Biochemist: The target is 2-amino-4-hydroxy-6-hydroxymethyldihydropteridine pyrophosphokinase from Prevotella: MVMHQVILSLGANYQAEKNLPEAQKSLGQILFSPHYTDAIWTEPIASKRTDLYLNQLVKAQTELDFEALIKAIKEIEIWHGRTPEEREQGIVRIDIDVLEFDGVHHHQRDWERPYVKDLLPQL

The starting design is a 77-residue minibinder: MSEEENLTPEEIKERIRRIKRRIRRLKIILFFKKIAGRRINEGGPRYNRLAHPYIRVLGQKLLLEQRLRRLEKRLAQ

Structure prediction before any mutation:
């Protein structure tokens, strides 16, 4: 049995104080021993909307390989209301990204964002 | 894991067949859970109590699918 170490980011700019906890519960079905940082409000980047984002990181373990984890994350986003129409309007009920998988960085531009730098020490 | 490393090609084929059967059963379960979720979401809810059981079963199927990919790769060697 192989357990993978992962760091994920969560973000939402619509009903975020409801949507982040619900996404956390869904992630709990596929993650082991999750450690969530504080969630912090940040200003949007390149968004059509001016709504603040609520951002959070989680460090955890999973049995899923990278391909399977990406598939599971996409399904979680769909169940929690990710529609093309809302995305075009800049509404983000939940975005979940893999920042690190077994020590390998993903979404490298996100690693440079202030909120990631601020929250990483809590992991 | 050690047992899996020492499998003969015929044993790998048998394991693949068993895993495929399990995946088929999980696909059926997921299909009905998704239908049930649509009916609960018809009025527009984004979060519902069926999401967590759905994701749990999906995780199980995905794990089996990754095991299947590993076995199929070994058989092709």
């Amino acid at each position: 049995m192989v357990m993978h170490q992962v760091i994920l980011s969560l973000g939402a700019n619509y009903q975020a104080e409801k949507n982040l906890p619900e996404a956390q519960k869904s992630l709990g079905q596929i993650l082991f021993s999750p450690h969530y940082t504080d969630a912090i409000w940040t200003e949007p980047i390149a968004s059509k909307r001016t709504d603040l984002y609520l951002n959070q990181l989680v460090k955890a373990q999973t049995e899923l390989d990278f391909e399977a984890l990406i598939k599971a994350i996409k399904e979680i986003e769909i169940w929690h209301g990710r529609t093309p129409e809302e995305r075009e309007q800049g509404i983000v009920r939940i975005d979940i990204d893999v920042l690190e998988f077994d020590g390998v960085h993903h979404h490298q531009r996100d690693w440079e964002r202030p909120y990631v730098k601020d929250l990483l020490p809590q992991l | 894991m050690s047992e899996e490393e020492n499998l003969t090609p015929e044993e790998i084929k048998e394991r693949i067949r068993r895993i495929k059967r399990r995946i088929r059963r999980l696909k059926i379960i997921l299909f009905f859970k998704k239908i049930a979720g649509r009916r609960i979401n018809e009025g527009g809810p984004r979060y519902n109590r069926l999401a967590h059981p759905y994701i749990r079963v999906l995780g199980q199927k995905l794990l089996l699918e990754q095991r299947l990919r590993r076995l199929e790769k070994r058989l092709a060697q």

How does it sit?

Structural biologist: All the structures and binding effects we discuss are predicted, not measured. The binder's second helix supplies most of the interface. Its Leu50, Ala51 and Tyr54 gather around target Trp79, its middle lies against target helices, and its Leu63, Gln66 and Arg69 meet the target loop from Glu63 to Asp65. From the first helix, Lys34 forms a salt bridge with target Glu75.

Biochemist: What does Arg17Lys do in the binder's first helix?

Structural biologist: Arg17 has no lasting contact with the target. The variant ranks about level with the baseline, meaning the best design so far. Lysine keeps the charge and likewise finds no partner.

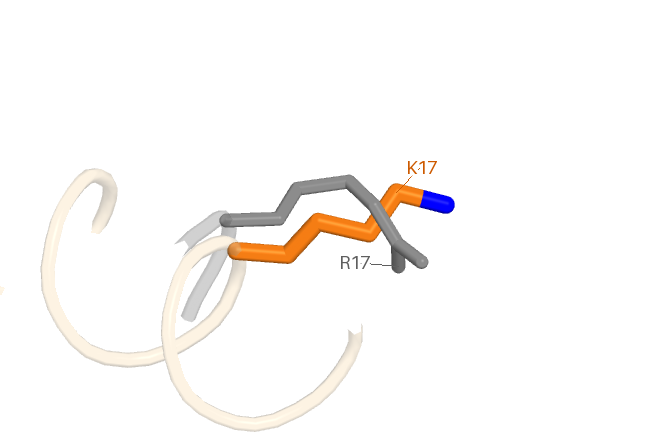
Arg17Lys is shown with the old side chain gray and the new one orange; target residues, blue in close-ups, are too distant to appear here. Each close-up shows one of several predicted models, with close polar atoms joined by dashes; a bond that most other predictions lack is treated as absent in the text.

Biochemist: And Gln66Leu?

Structural biologist: Gln66 rests against target Leu64 and Asp65 and hydrogen-bonds to the backbone of Glu63 and Asp65. The ranking hardly moves. Leucine keeps the packing without those bonds, so they seem dispensable, and binder Leu62 loses target Lys71 and Ala72.

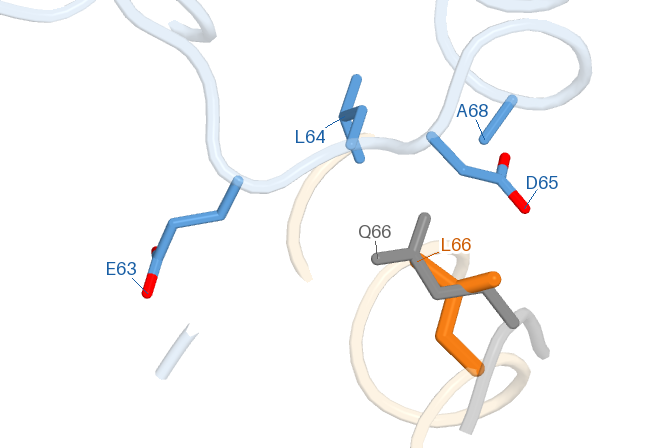
Gln66Leu is shown with target Glu63, Leu64, Asp65 and Ala68.

Biochemist: What about Ile55Val, in the second helix?

Structural biologist: Ile55 touches target Gln29, Glu75 and Ile76. This variant ranks much the same. Valine trades target Glu75 for Ser26 and keeps the other two, so a smaller hydrophobic side chain apparently suffices.

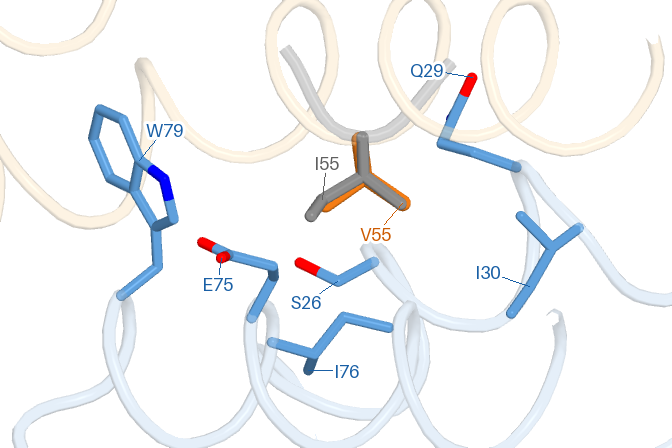
Ile55Val appears among target Ser26, Gln29, Glu75 and Ile76.

Biochemist: How does Gln66His fare?

Structural biologist: It replaces the glutamine that packs against and bonds to the target loop, and it ranks far worse. Histidine only grazes target Asp65, and binder Leu62 loses target Ala72. Leucine also gave up that contact and the hydrogen bonds, so the likelier cause is a rigid ring failing to pack against the loop.

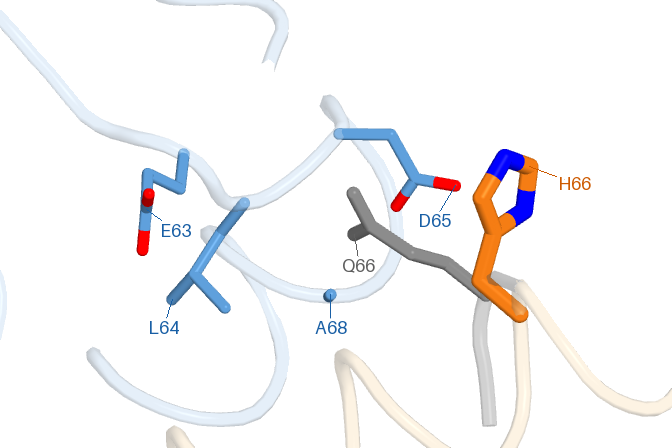
Gln66His is drawn beside target Glu63, Leu64 and Asp65.

Biochemist: And the nearby Leu63His?

Structural biologist: Binder Leu63 leans on target Glu63 and Leu64. The ranking is essentially unchanged. Histidine retains only Glu63, suggesting that this position's contact with Leu64 matters little.

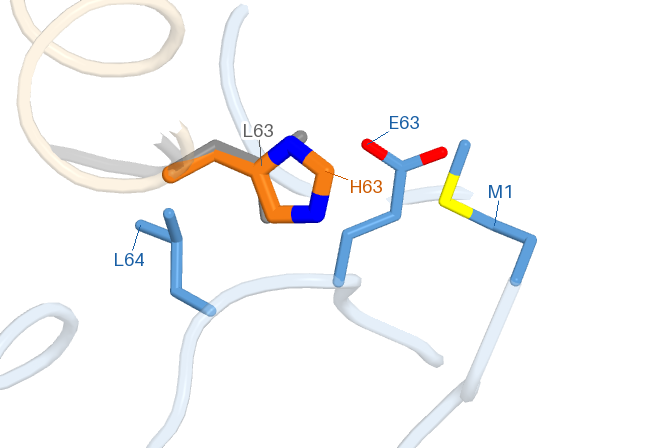
Leu63His is shown with target Met1, Glu63 and Leu64.

Biochemist: What happens with Ala51Ile?

Structural biologist: Ala51 sets its methyl group against target Trp79. The variant ranks on a par with the baseline. Isoleucine keeps Trp79 and also reaches target His80, with no evident benefit.

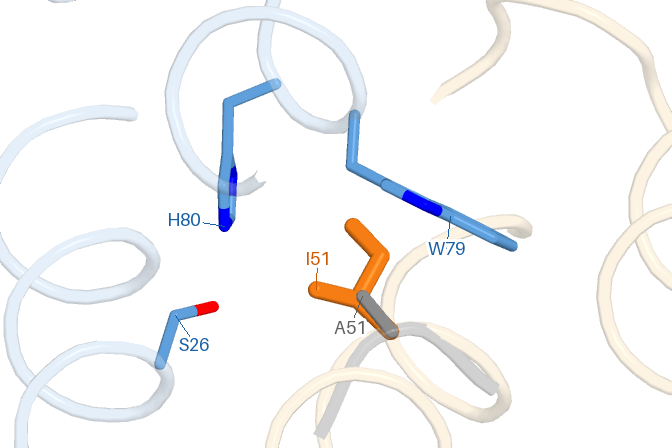
Ala51Ile appears beside target Ser26, Trp79 and His80.

Biochemist: And Ile55Thr?

Structural biologist: Replacing the isoleucine that lies against target Gln29, Glu75 and Ile76 this way ranks worse. Threonine keeps Gln29 and Ile76, while binder His52 loses target Ser26 and Gln29, and binder Leu62 loses target Ala68. Since the similarly shaped valine is tolerated, the likely problem is a hydroxyl at a site that favors hydrocarbon.

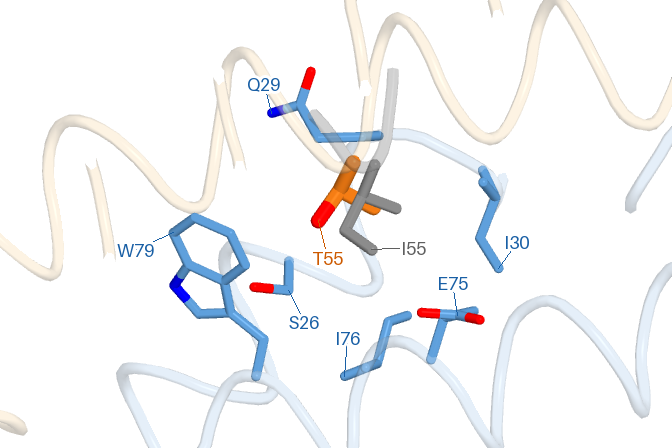
Ile55Thr is drawn among target Ser26, Gln29, Glu75 and Ile76.

Biochemist: What does Leu63Lys do?

Structural biologist: It puts a positive charge where leucine touches target Glu63 and Leu64, and it ranks about the same. Lysine forms a salt bridge with Glu63, and binder Leu62 picks up target Leu64. Competition from water may leave that bridge worth little.

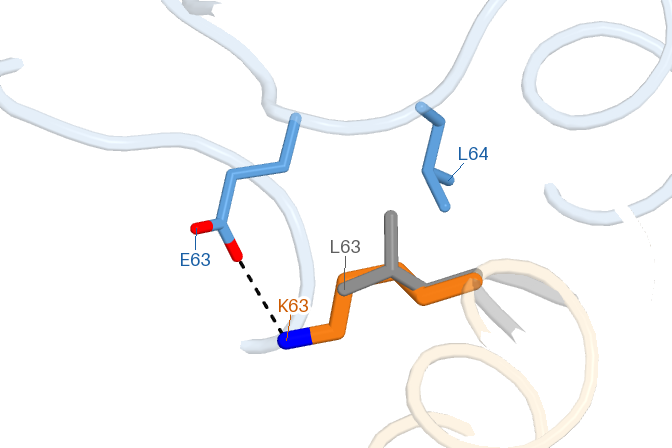
Leu63Lys is shown with target Glu63 and Leu64.

Biochemist: How about Ala51Trp?

Structural biologist: The alanine touches only target Trp79. With tryptophan, the design ranks worse. The new ring hydrogen-bonds to target Ser26 and contacts Ser26, Ile76 and Trp79, but binder His52, Tyr54 and Ile55 lose target Ser26, Trp79 and Glu75, respectively. Its bulk probably disturbs how the helix sits.

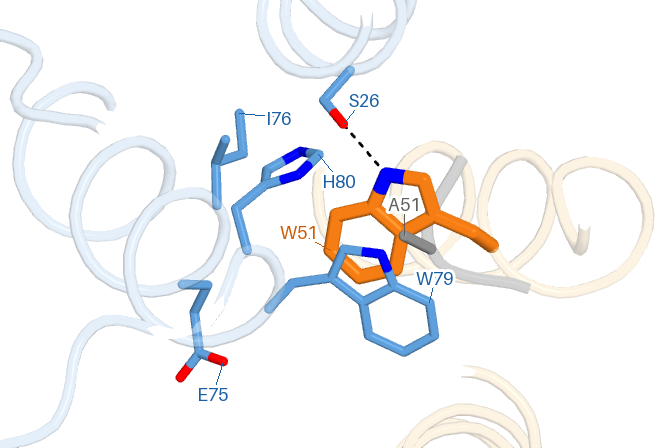
Ala51Trp appears with target Ser26, Ile76, Trp79 and His80.

Biochemist: And Arg46Ala, in the binder's loop?

Structural biologist: Arg46 has no consistent target partner in the baseline. Trimming it makes no real difference to the ranking, and alanine has no such partner either.

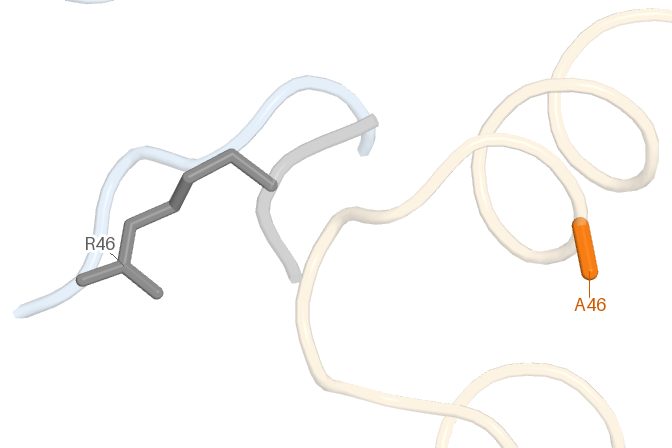
Arg46Ala is shown with the old binder laid onto the new pose and no target residue near enough to draw.

Biochemist: What about Ala51Tyr?

Structural biologist: This again replaces the methyl group on target Trp79, and the variant ranks worse. Tyrosine bonds to the backbone of target Glu22 and touches Ser26, Trp79 and His80, while binder His52 loses target Ser26 and binder Ile55 loses target Glu75. A large aromatic ring seems to fit poorly despite its added contacts.

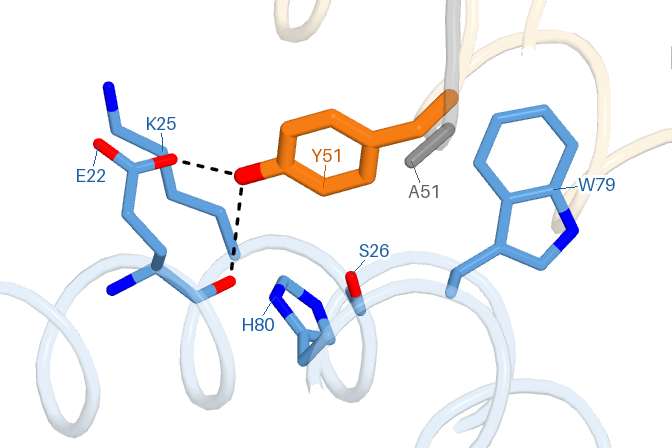
Ala51Tyr is drawn with target Glu22, Ser26, Trp79 and His80.

Biochemist: And Gln66Phe?

Structural biologist: The glutamine lies along target Glu63 to Asp65, bonded to the backbone. Phenylalanine there ranks far worse. Like histidine, it merely brushes Asp65, and binder Leu62 loses target Ala72. With leucine tolerated, shape looks more important than polarity.

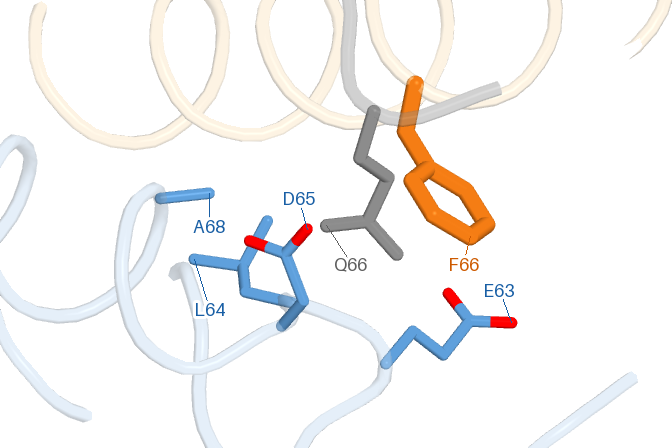
Gln66Phe appears beside target Glu63, Leu64, Asp65 and Ala68.

Biochemist: What comes of Ala51Gly?

Structural biologist: Removing the methyl group that meets target Trp79 leaves the ranking about where it was. Glycine scarcely reaches Trp79. Binder His52 and Ile55 lose target Ser26 and Glu75 here too, so those losses alone cannot explain the aromatic variants at this position. Bulk remains the likelier reason.

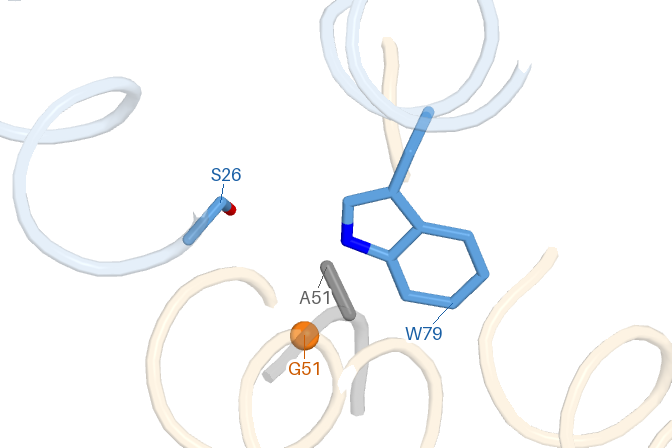
Ala51Gly is shown with target Ser26 and Trp79.

Biochemist: And next door, His52Asn?

Structural biologist: His52 lies against target Lys25, Ser26 and Gln29. This variant ranks better and becomes the baseline. Asparagine keeps the packing with Lys25 and Gln29 and hydrogen-bonds to both the side chain and backbone of Ser26. Its compact amide, able to donate and accept hydrogen bonds, probably suits this polar patch.

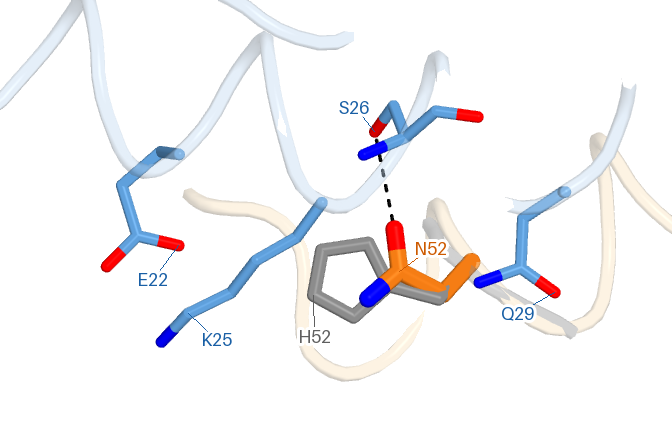
His52Asn is drawn with target Glu22, Lys25, Ser26 and Gln29.

Biochemist: With Asn52 carried forward, what does Glu14Arg do?

Structural biologist: Glu14, in the first helix, makes no persistent target contact. Reversing its charge leaves the rank much the same, and arginine does not engage the target either.

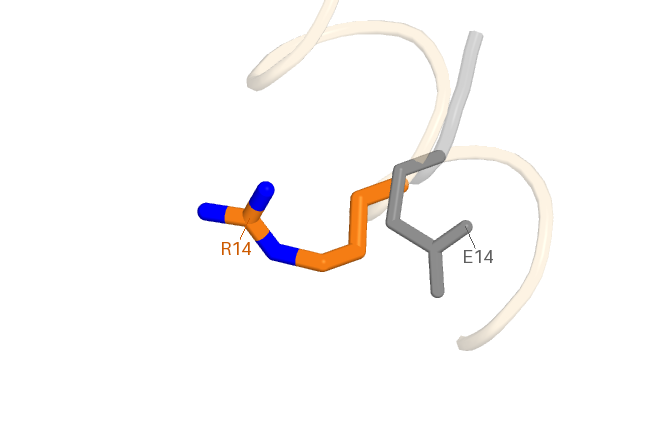
Glu14Arg is shown with no target residue in drawing range.

Biochemist: How about Leu50Val?

Structural biologist: Leu50 rests on target Trp79. The variant ranks worse. Valine still touches Trp79, but binder Lys34 loses its salt bridge to target Glu75, and binder Asn52 loses its bond to the backbone of target Ser26. The shorter, beta-branched side chain, less suited to helices, may shift the binder's seating.

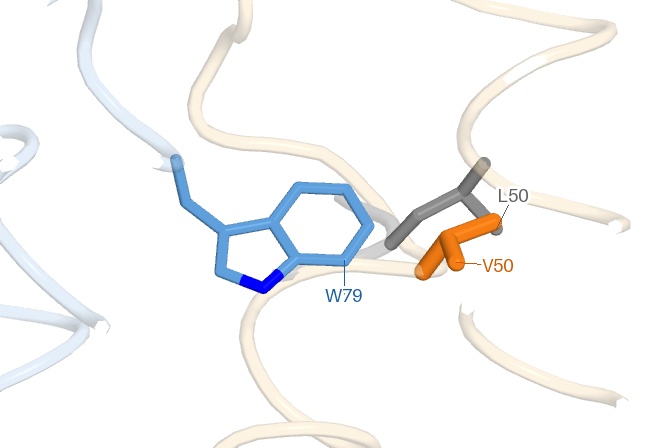
Leu50Val appears beside target Trp79.

Biochemist: And Lys33Tyr?

Structural biologist: Lys33, in the first helix, only skims target Trp79. The mutation ranks better and joins the baseline. Tyrosine touches Trp79 just as faintly, so the contacts do not explain the gain.

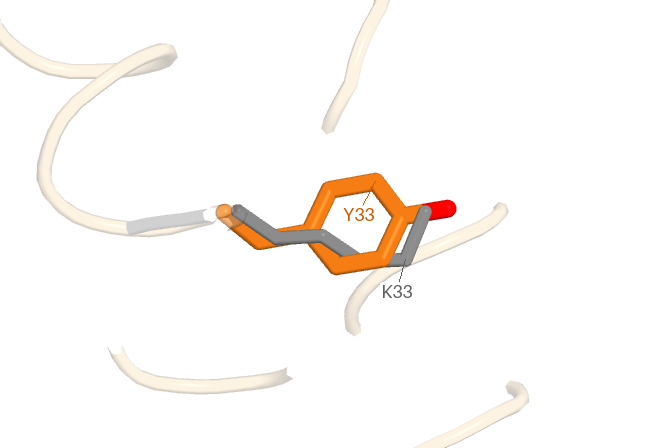
Lys33Tyr is shown with no target residue close enough to draw.

Biochemist: Which design is best overall?

Structural biologist: Lys33Tyr+His52Asn, which ranks better than the start and has a confidently predicted interface: MSEEENLTPEEIKERIRRIKRRIRRLKIILFFYKIAGRRINEGGPRYNRLANPYIRVLGQKLLLEQRLRRLEKRLAQ

In this model the binder's loop also takes part. Tyr47 meets target Glu22 and His80, Asn48 meets target Trp79, and Arg46 lies against target Arg93 despite their like charges.

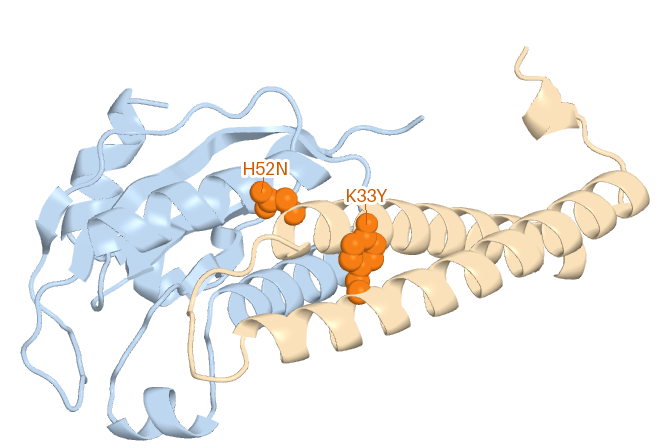
The final complex shows the target in pale blue and the binder in pale orange, with the Lys33Tyr and His52Asn side chains as orange spheres.

Biochemist: So what does this target want from a binder?

Structural biologist: The predictions favor a helix that covers target Trp79 with Leu50, Tyr54 and a nonaromatic residue at 51, where alanine, glycine and isoleucine rank alike. They favor asparagine at binder position 52 to bond with target Ser26, hydrophobic isoleucine or valine at 55, and glutamine or leucine at 66 against the target loop. Tyrosine at 33 is preferred for unclear reasons, while binder position 63 is permissive.

Binder Arg56, Leu58 and Leu62 complete the modelled interface, along with salt bridges from Lys34 and Arg69 to target Glu75 and Asp65, though no variant tests these positions directly. The predictions most strongly disfavor aromatic rings at 66, and also count against large aromatics at 51, threonine at 55 and valine at 50.